Target, an expansin-like EG45 domain-containing protein: MKMQKQRVLTFLLFTASLTFPSLIHSLGAKCAANAPSVQQTQVGNGYPPKFMVEVQNNCPMCPVINIHLKCGGFPQALVNPRLLKVVAPDDCVVNGGLPLSPLQEISFNYSHQKFLMHPSSWSFQCE

Starting antibody Fv, each chain numbered sequentially: VH: EVQLQESGPGLVKPGGSLSLSCAASGFTFSDYYMSWVRQTPERGLEWVAYIFDDPDFNYAPSTVKGRFTVSRDNAKNTLYLQMNSLTSEDTAVYYCAAKDKNFGWGVEYWGQGTLVTVSS VL: DIQMTQSPASLSASVGDRVTITCRASENINYKLAWYQQKPGKSPKLLVYNALFLYEGVPSRFSGSGSGTDFSLTISSLQPEDFATYYCQHGRKYPRTFGSGTKLEIK

This is the structural model for those sequences.
């Protein structure tokens, strides 16, 4: 009876200790609701249209790396590859994959008919 | 040391024109978005012109559209504002302001302001 | 356009007081909010960027908080040099509009 209760208590403490720290680290749930965003604003009144594109890390706590956008047929010649690099059809890398600090944005512009852009993958570096 | 120095104050009759300039130093001018912001006690702060690092990309709100033209010379580190068809509603202190294009949202540098008076 | 509503329009306080002023955006601006201090006859000075972060050189008694539509600037222990007008400004869309200001006066 005493041995059983002590084993159960030891097991619960051991399992809680192993699972609780791991679960907290695994949950890296920091910024799960803070995915990067892309906003395009048409500026000026000229033709072809001119757009300002803003890509933001919406996480207030962690840097983000390796932001990829679905960018359609975006031509590399429209933008400096240090800002947006076309790596495959419908796949563009923001900032060369380098970190954006918490809440940092990076901006670029282009003159062309609008290309739809939205984030496809990214990694928060909360550790 | 960062400095933004607007041109001196101006007095203009209604219907007239005025050109403002802002000389910048102490930072890499071409890395900054530039703007003109005006202020009165009645209306507070109002953003009246934006210009991006590429001078071909600029914006003016409807309150001054067609009358105000912003430009910049990145080689001379200078921001400009051409104001035409001025009315008494344009009387204000005009600030030159600079925001690092990759900084988070906040306008880091402001000039001292220059008074523009539109009066008979 | 996004409207920025500041409260209160004016506030009287004593040195050493804790004061909080607020700013509400008419739509979600995430963290794209700045706070400025302006003294009479001077240009605005940046205090807080991205709603939360103190600009370099700003005293630690200042703090910003909030996200989305509701934001606050707090001064934990008011100093004589803090009597000024405070403005918020959003950076979400064009135009980047300002709040109407909160004038902080000596009681």
């Amino acid at each position: 009876m005493k041995m059983q209760k002590q084993r159960v208590l030891t097991f619960l403490l051991f399992t809680a200790s192993l699972t609780f720290p791991s679960l907290i680290h695994s949950l890296g749930a920091k910024c799960a609701a803070n995915a990067p965003s892309v906003q395009q604003t048409q500026v000026g009144n000229g033709y072809p249209p001119k757009f300002m594109v803003e890509v933001q890390n919406n996480c207030p706590m962690c840097p983000v790396i390796n932001i990829h956008l679905k960018c359609g047929g975006f031509p590399q010649a429209l933008v400096n590859p240090r800002l947006l690099k076309v790596v495959a059809p419908d796949d563009c890398v923001v900032n060369g994959g380098l970190p954006l600090s918490p809440l940092q944005e990076i901006s670029f512009n282009y003159s062309h008919q609008k290309f739809l852009m939205h984030p496809s993958s990214w990694s928060f570096q909360c550790e | 040391e960062v400095q933004l120095q607007e041109s001196g104050p101006g007095l203009v009759k209604p219907g007239g024109s005025l050109s403002l300039s802002c000389a910048a130093s102490g930072f890499t001018f071409s890395d900054y978005y530039m703007s003109w912001v005006r202020q009165t006690p009645e209306r507070g702060l109002e953003w009246v012109a934006y210009i991006f690092d590429d001078p071909d990309f600029n914006y003016a709100p409807s309150t001054v559209k067609g009358r105000f033209t912003v430009s910049r010379d990145n080689a001379k580190n200078t921001l400009y504002l051409q104001m035409n068809s001025l009315t008494s509603e344009d009387t204000a202190v005009y600030y030159c302001a600079a925001k690092d294009k990759n900084f988070g949202w906040g306008v880091e540098y402001w000039g001292q302001g220059t008074l523009v008076t539109v009066s008979s | 356009d996004i409207q920025m509503t500041q409260s209160p329009a004016s506030l009287s306080a004593s040195v050493g007081d804790r004061v909080t002023i607020t700013c509400r955006a008419s739509e979600n601006i995430n963290y794209k909010l700045a706070w400025y201090q302006q003294k009479p006859g001077k240009s605005p000075k940046l205090l807080v960027y991205n709603a939360l972060f103190l600009y370099e050189g700003v005293p630690s008694r200042f703090s910003g908080s909030g996200s989305g539509t509701d934001f606050s600037l707090t001064i934990s222990s008011l100093q004589p040099e803090d009597f000024a007008t405070y403005y918020c400004q959003h950076g979400r869309k064009y135009p980047r509009t300002f709040g109407s200001g909160t004038k902080l006066e000596i009681k």

All structures and changes in binding described here were computed predictions, not laboratory measurements.

The first candidate was heavy-chain F57→M in CDR-H2, where the phenylalanine lay against target V43, K50, N109 and Y110. Its predicted binding trailed that of the starting design, which remained the current lead. Methionine reached target M52 but lost Y110, and several polar contacts rearranged elsewhere. A flexible chain probably filled this patch less well than a flat ring.

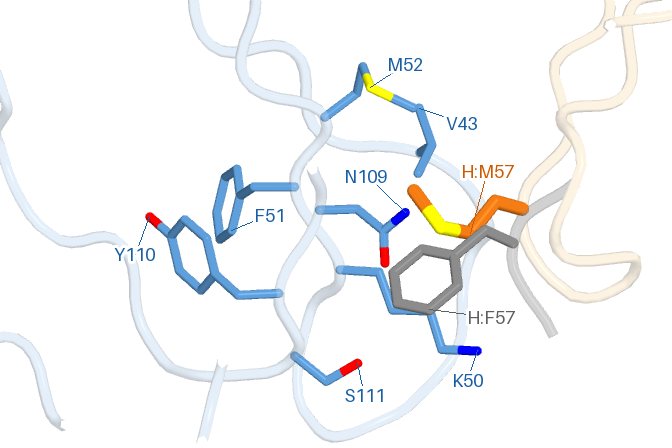
Heavy-chain F57→M near target V43, K50, M52, N109 and Y110, with the old side chain gray, the new one orange and target residues blue. Each close-up shows one of several predicted models, with close polar atoms joined by dashes; the text counts only contacts that most of the models share.

Heavy-chain D56→L / light-chain Y31→K altered an aspartate whose backbone hydrogen-bonded to target K50 and a tyrosine resting on target P60 and L103. In the model, this looked like a far worse binder than the current lead. No reliable pose emerged. Lysine may have suited the nonpolar patch poorly, but its effect could not be separated from the leucine's.

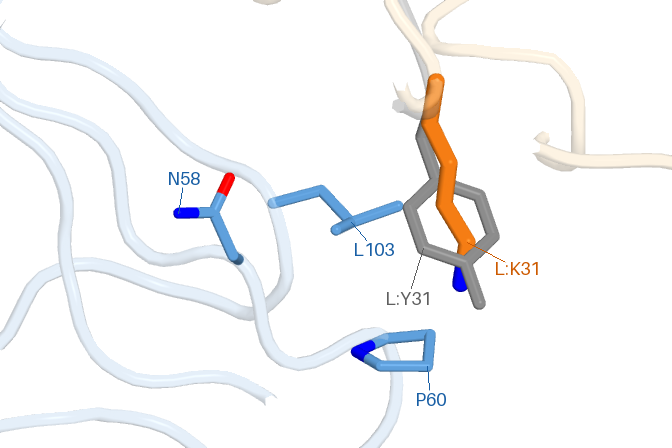
Light-chain Y31→K, overlaid on the earlier pose, beside target N58, P60 and L103.

Heavy-chain F57→L again replaced the ring that met target V43, K50, N109 and Y110. The candidate's computed binding underperformed the current lead's. Like methionine, leucine lost Y110, and a new hydrogen bond from heavy-chain Y33 to target S107 came with the loss of the one from heavy-chain D56 to target K50. Hydrophobicity alone seemed insufficient without the ring's breadth.

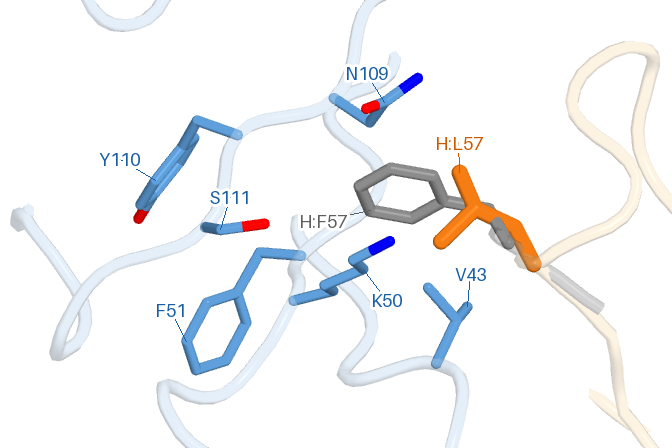
Heavy-chain F57→L among target V43, K50, N109 and Y110.

Heavy-chain N102→Q / G106→Q / E108→P changed CDR-H3, where N102 only grazed target Q104 and E105 and the other two had no stable contact. According to the structural model, the set increased binding, and it became the current lead. None of the new residues steadily touched the target. Elsewhere, heavy-chain N58 gained a backbone-to-backbone hydrogen bond with target G44, heavy-chain D56 traded its bond to target K50 for packing, and light-chain K32 lost its salt bridge to target E54. The benefit may have come indirectly through loop shape, and no single mutation could be credited.

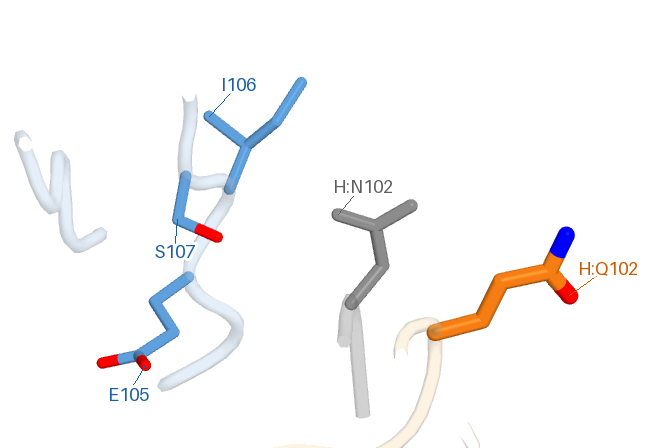
Heavy-chain N102→Q with target E105, I106 and S107.

Heavy-chain F52→G / heavy-chain N58→D / light-chain Y94→H involved, respectively, a ring on target V43 and M52, the backbone partner of target G44, and a ring on target T41. With these mutations, the candidate was predicted to rank far below the current lead as a binder. It could not be placed with confidence. Removing one ring and making another smaller and more polar plausibly left too little cover for the target's strands.

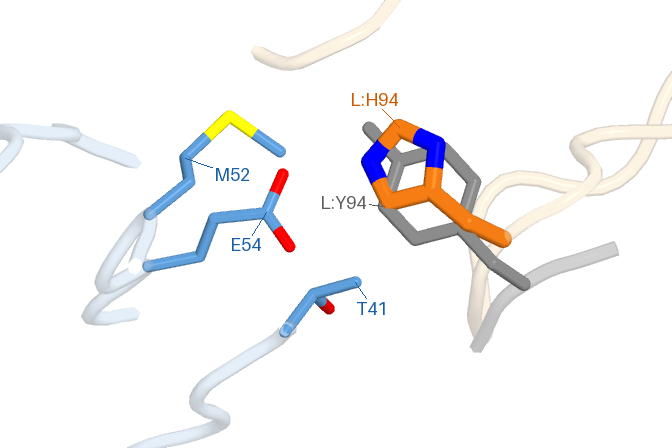
Light-chain Y94→H near target T41, M52 and E54.

Heavy-chain W105→K replaced a CDR-H3 tryptophan that leaned on target E105. The modelled candidate behaved as a binder roughly equivalent to the current lead and was not kept. Despite its complementary charge, lysine made no lasting contact with the target, so the tryptophan's packing apparently contributed little.

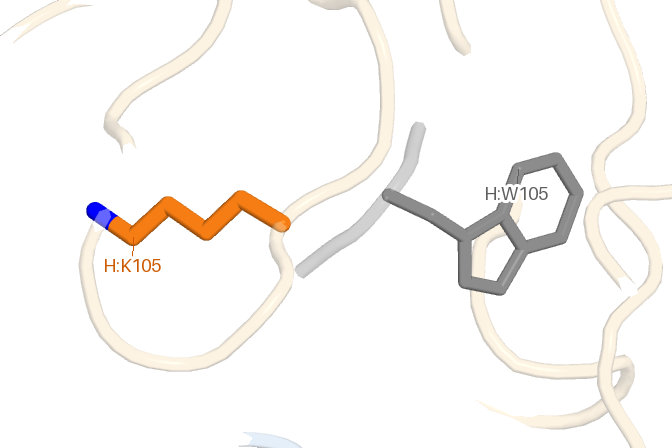
Heavy-chain W105→K, with the old binder overlaid on the new pose and no target residue close enough to draw.

In heavy-chain F52→N / heavy-chain Y59→L / light-chain Y31→W, the original F52 touched target V43 and M52, Y59 brushed V43, and Y31 covered target P60 and L103. Predicted binding fell short of the current lead's. Asparagine hydrogen-bonded to target N109, leucine and nearby aromatics took up hydrophobic packing, and tryptophan kept the tyrosine's partners. However, the heavy-chain N58 bond to target G44 and the D56 contact with target K50 disappeared. The repacked CDR-H2 may have been an imperfect substitute for the original.

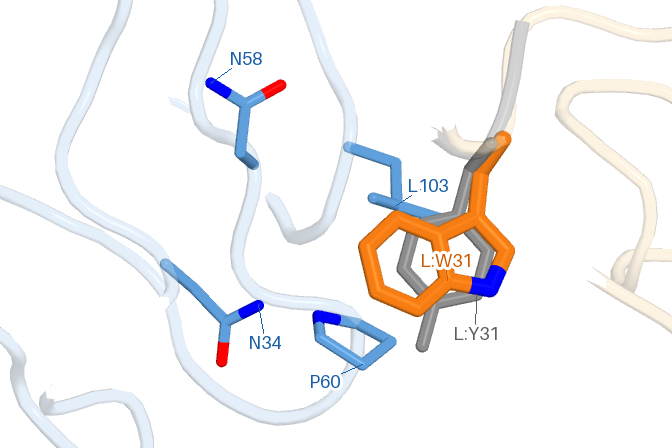
Light-chain Y31→W beside target N58, P60 and L103.

Heavy-chain Y59→V / light-chain R92→W changed the tyrosine at the edge of target V43 and a CDR-L3 arginine that hydrogen-bonded to target Q39 through both backbone and side chain. In the prediction, it looked like neither a better nor a worse binder, so the current lead stood. Valine settled against V43, while tryptophan kept the backbone bond and lay against Q39. The added packing may have offset the lost side-chain bond.

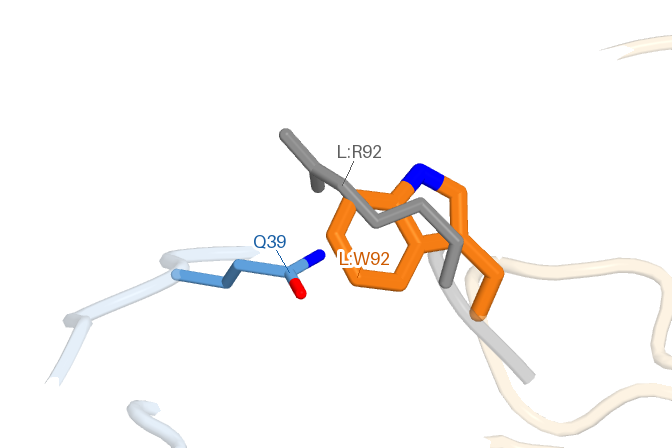
Light-chain R92→W next to target Q39.

Next came heavy-chain D56→Y / heavy-chain F57→Y / light-chain N50→D. The aspartate had touched target K50, the phenylalanine target V43, K50, N109 and Y110, and the asparagine had both contacted target L103 and hydrogen-bonded to its backbone. Computed binding greatly underperformed the current lead's, with no trustworthy pose. Crowding in CDR-H2 and a negative charge beside L103 were both possible causes.

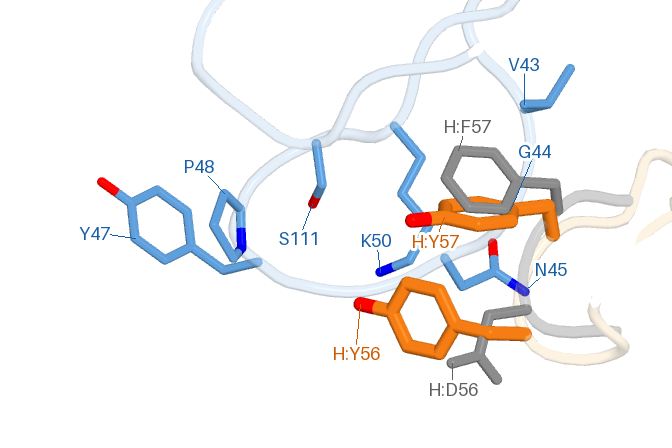
Heavy-chain D56→Y / F57→Y, overlaid on the earlier pose, near target V43, G44 and K50.

Heavy-chain F52→S / light-chain R96→F replaced the ring on target V43 and M52 and the arginine salt-bridged to target E54. According to the model, the pair sharply decreased binding relative to the current lead. The pose was uncertain, but serine offers little nonpolar surface and phenylalanine cannot pair with a carboxylate, so either could have been responsible.

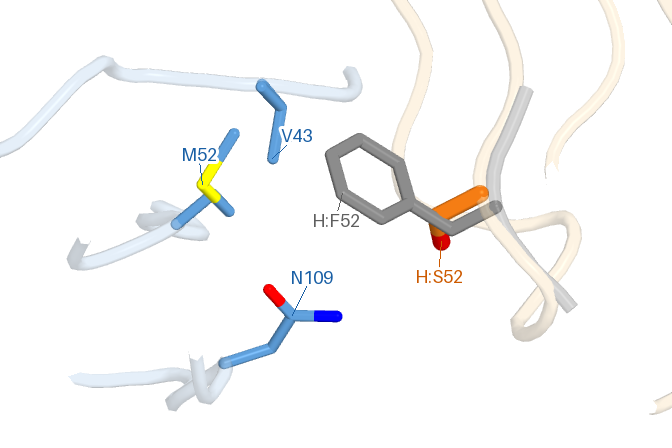
Heavy-chain F52→S, overlaid on the earlier pose, with target V43, M52 and N109.

Light-chain N50→R / F53→G changed two CDR-L2 residues that both met target L103. The candidate was expected to rank far below the current lead as a binder. Arginine preserved the packing and the hydrogen bond to the L103 backbone, whereas glycine lost contact. That pointed to the missing ring, although a cost from arginine's bulk or charge was not excluded.

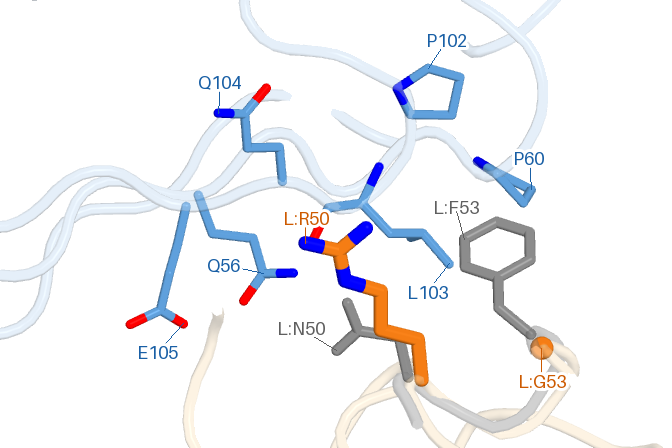
Light-chain N50→R / F53→G around target P102, L103 and Q104.

Light-chain N50→S exchanged only the asparagine that touched target L103 and bonded to its backbone. In the model, it behaved as a binder on a par with the current lead and was not adopted. Serine stayed against L103 without the hydrogen bond, suggesting that this bond was dispensable.

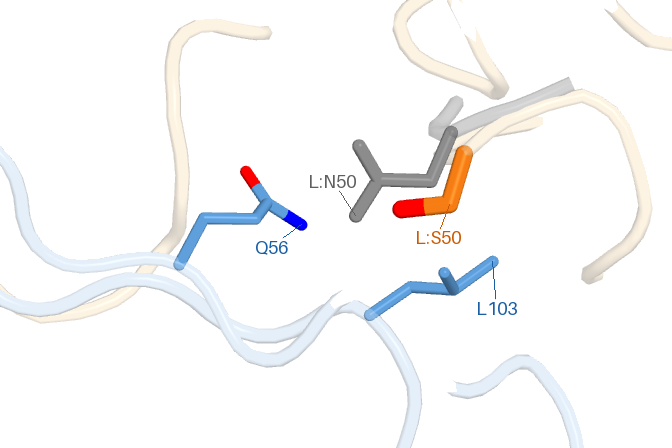
Light-chain N50→S with target Q56 and L103.

Heavy-chain W105→L / light-chain Y31→I / light-chain R92→K altered the tryptophan on target E105, the tyrosine on target P60 and L103, and the arginine bonded to target Q39. Predicted binding lagged far behind the current lead's. The new residues made glancing contact at most, and heavy-chain K99 replaced light-chain K32 as the salt-bridge partner of E105. Since the tryptophan and arginine had each been replaced before without evident cost, losing Y31 was the likeliest cause, though it was not isolated.

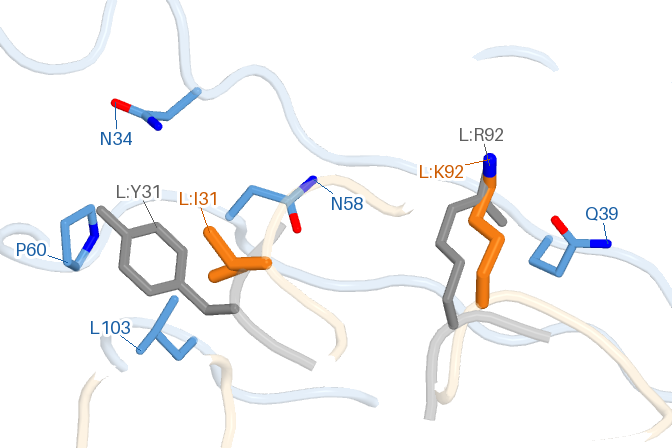
Light-chain Y31→I / R92→K with target Q39, N58, P60 and L103.

Heavy-chain D53→E / light-chain K32→R combined a position lacking steady target contact with a CDR-L1 lysine that engaged target Q56 and formed a salt bridge to target E105. This looked like a better binder in the prediction and became the current lead. Arginine retained those contacts and added a salt bridge to target E54, while the new glutamate remained unengaged. The broad guanidinium group probably helped by spanning both acidic residues, although the mutations were only assessed together.

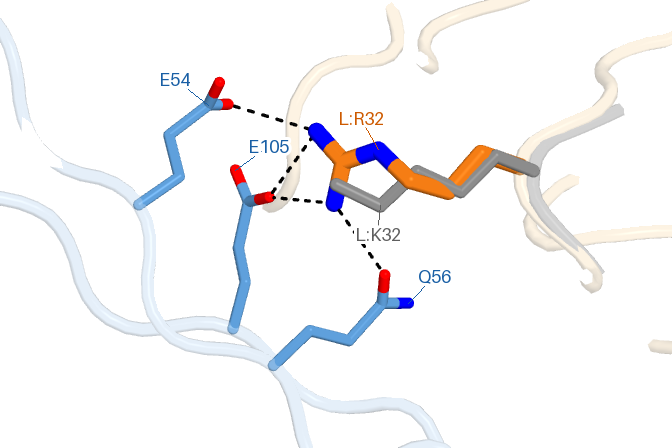
Light-chain K32→R among target E54, Q56 and E105.

Light-chain Y94→F removed the hydroxyl from a CDR-L3 ring that by then lay on target T41 and M52. Its modelled binding outperformed the current lead's, and the mutation was carried forward. Phenylalanine kept both contacts and also reached target V43, while light-chain N30 gained a hydrogen bond to target N58. A wholly nonpolar ring presumably sat more comfortably on this largely hydrophobic patch.

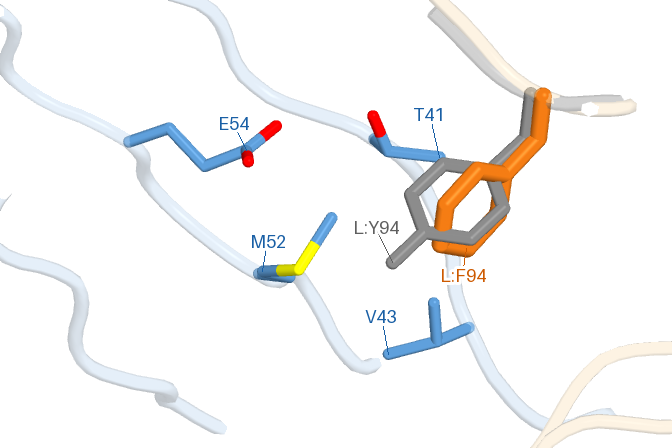
Light-chain Y94→F near target T41, V43 and M52.

Light-chain Y31→V / R96→K changed the ring over target P60 and L103 and the arginine paired with target E54. The model predicted a large decrease in binding from the current lead. The pose shifted, and although lysine kept the salt bridge, valine only skimmed target N58 and L103. As with isoleucine, a branched aliphatic side chain seemed unable to cover the tyrosine's patch, though the lysine may also have contributed.

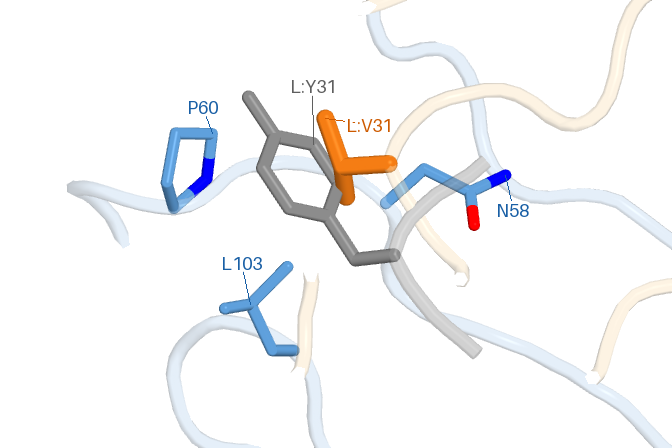
Light-chain Y31→V beside target N58, P60 and L103.

Heavy-chain D56→S replaced the aspartate resting against target K50. The candidate was predicted to rank alongside the current lead and was not retained. Serine made the same contact, so a negative charge appeared unnecessary there.

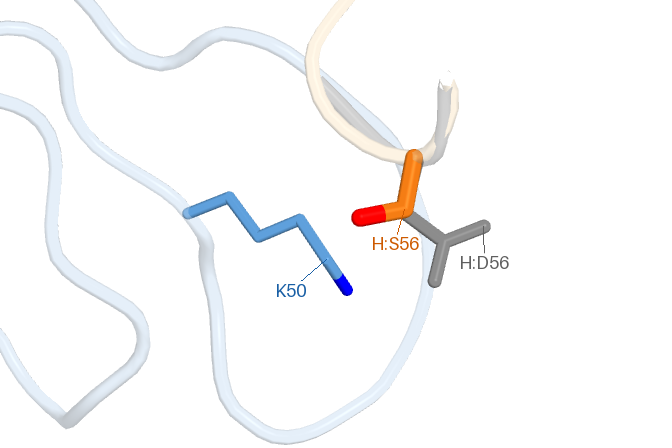
Heavy-chain D56→S next to target K50.

The best design overall carried heavy-chain D53→E / N102→Q / G106→Q / E108→P and light-chain K32→R / Y94→F. It had a confidently modelled interface and was predicted to be a far better binder than the starting antibody.

Final sequence: VH: EVQLQESGPGLVKPGGSLSLSCAASGFTFSDYYMSWVRQTPERGLEWVAYIFEDPDFNYAPSTVKGRFTVSRDNAKNTLYLQMNSLTSEDTAVYYCAAKDKQFGWQVPYWGQGTLVTVSS VL: DIQMTQSPASLSASVGDRVTITCRASENINYRLAWYQQKPGKSPKLLVYNALFLYEGVPSRFSGSGSGTDFSLTISSLQPEDFATYYCQHGRKFPRTFGSGTKLEIK

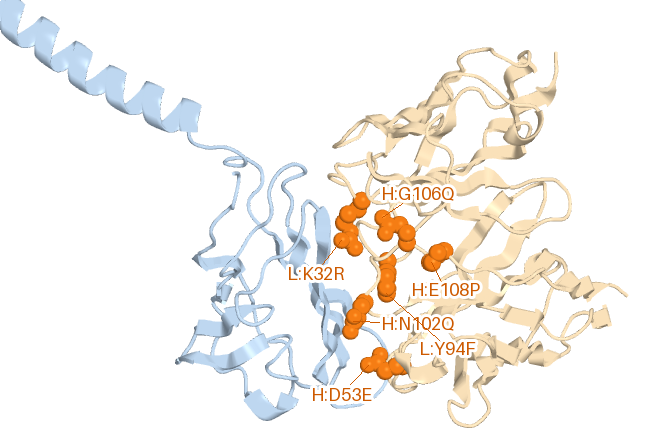
The final complex, with the target pale blue, the binder pale orange and side chains that differ from the start as orange spheres.

The predictions favored aromatic cover over two hydrophobic areas of the target. On the strands around target V43 and M52, that meant phenylalanines at heavy-chain 52 and 57 and light-chain 94, the latter two supported by single mutations. Around target P60 and L103, it meant rings at light-chain 31 and 53, an inference from combined mutations. Between these areas, the favored design met target E54 and E105 with arginine at light-chain 32, backed by light-chain R96 on E54. The CDR-H3 glutamines and proline were favored as a set, despite making no steady contact.

Heavy-chain 56, 59 and 105 and light-chain 50 and 92 each tolerated at least one substitution. The predictions argued against exchanging the key rings for small, aliphatic or charged residues, and candidates that replaced light-chain R96 along with one of those rings fared far worse.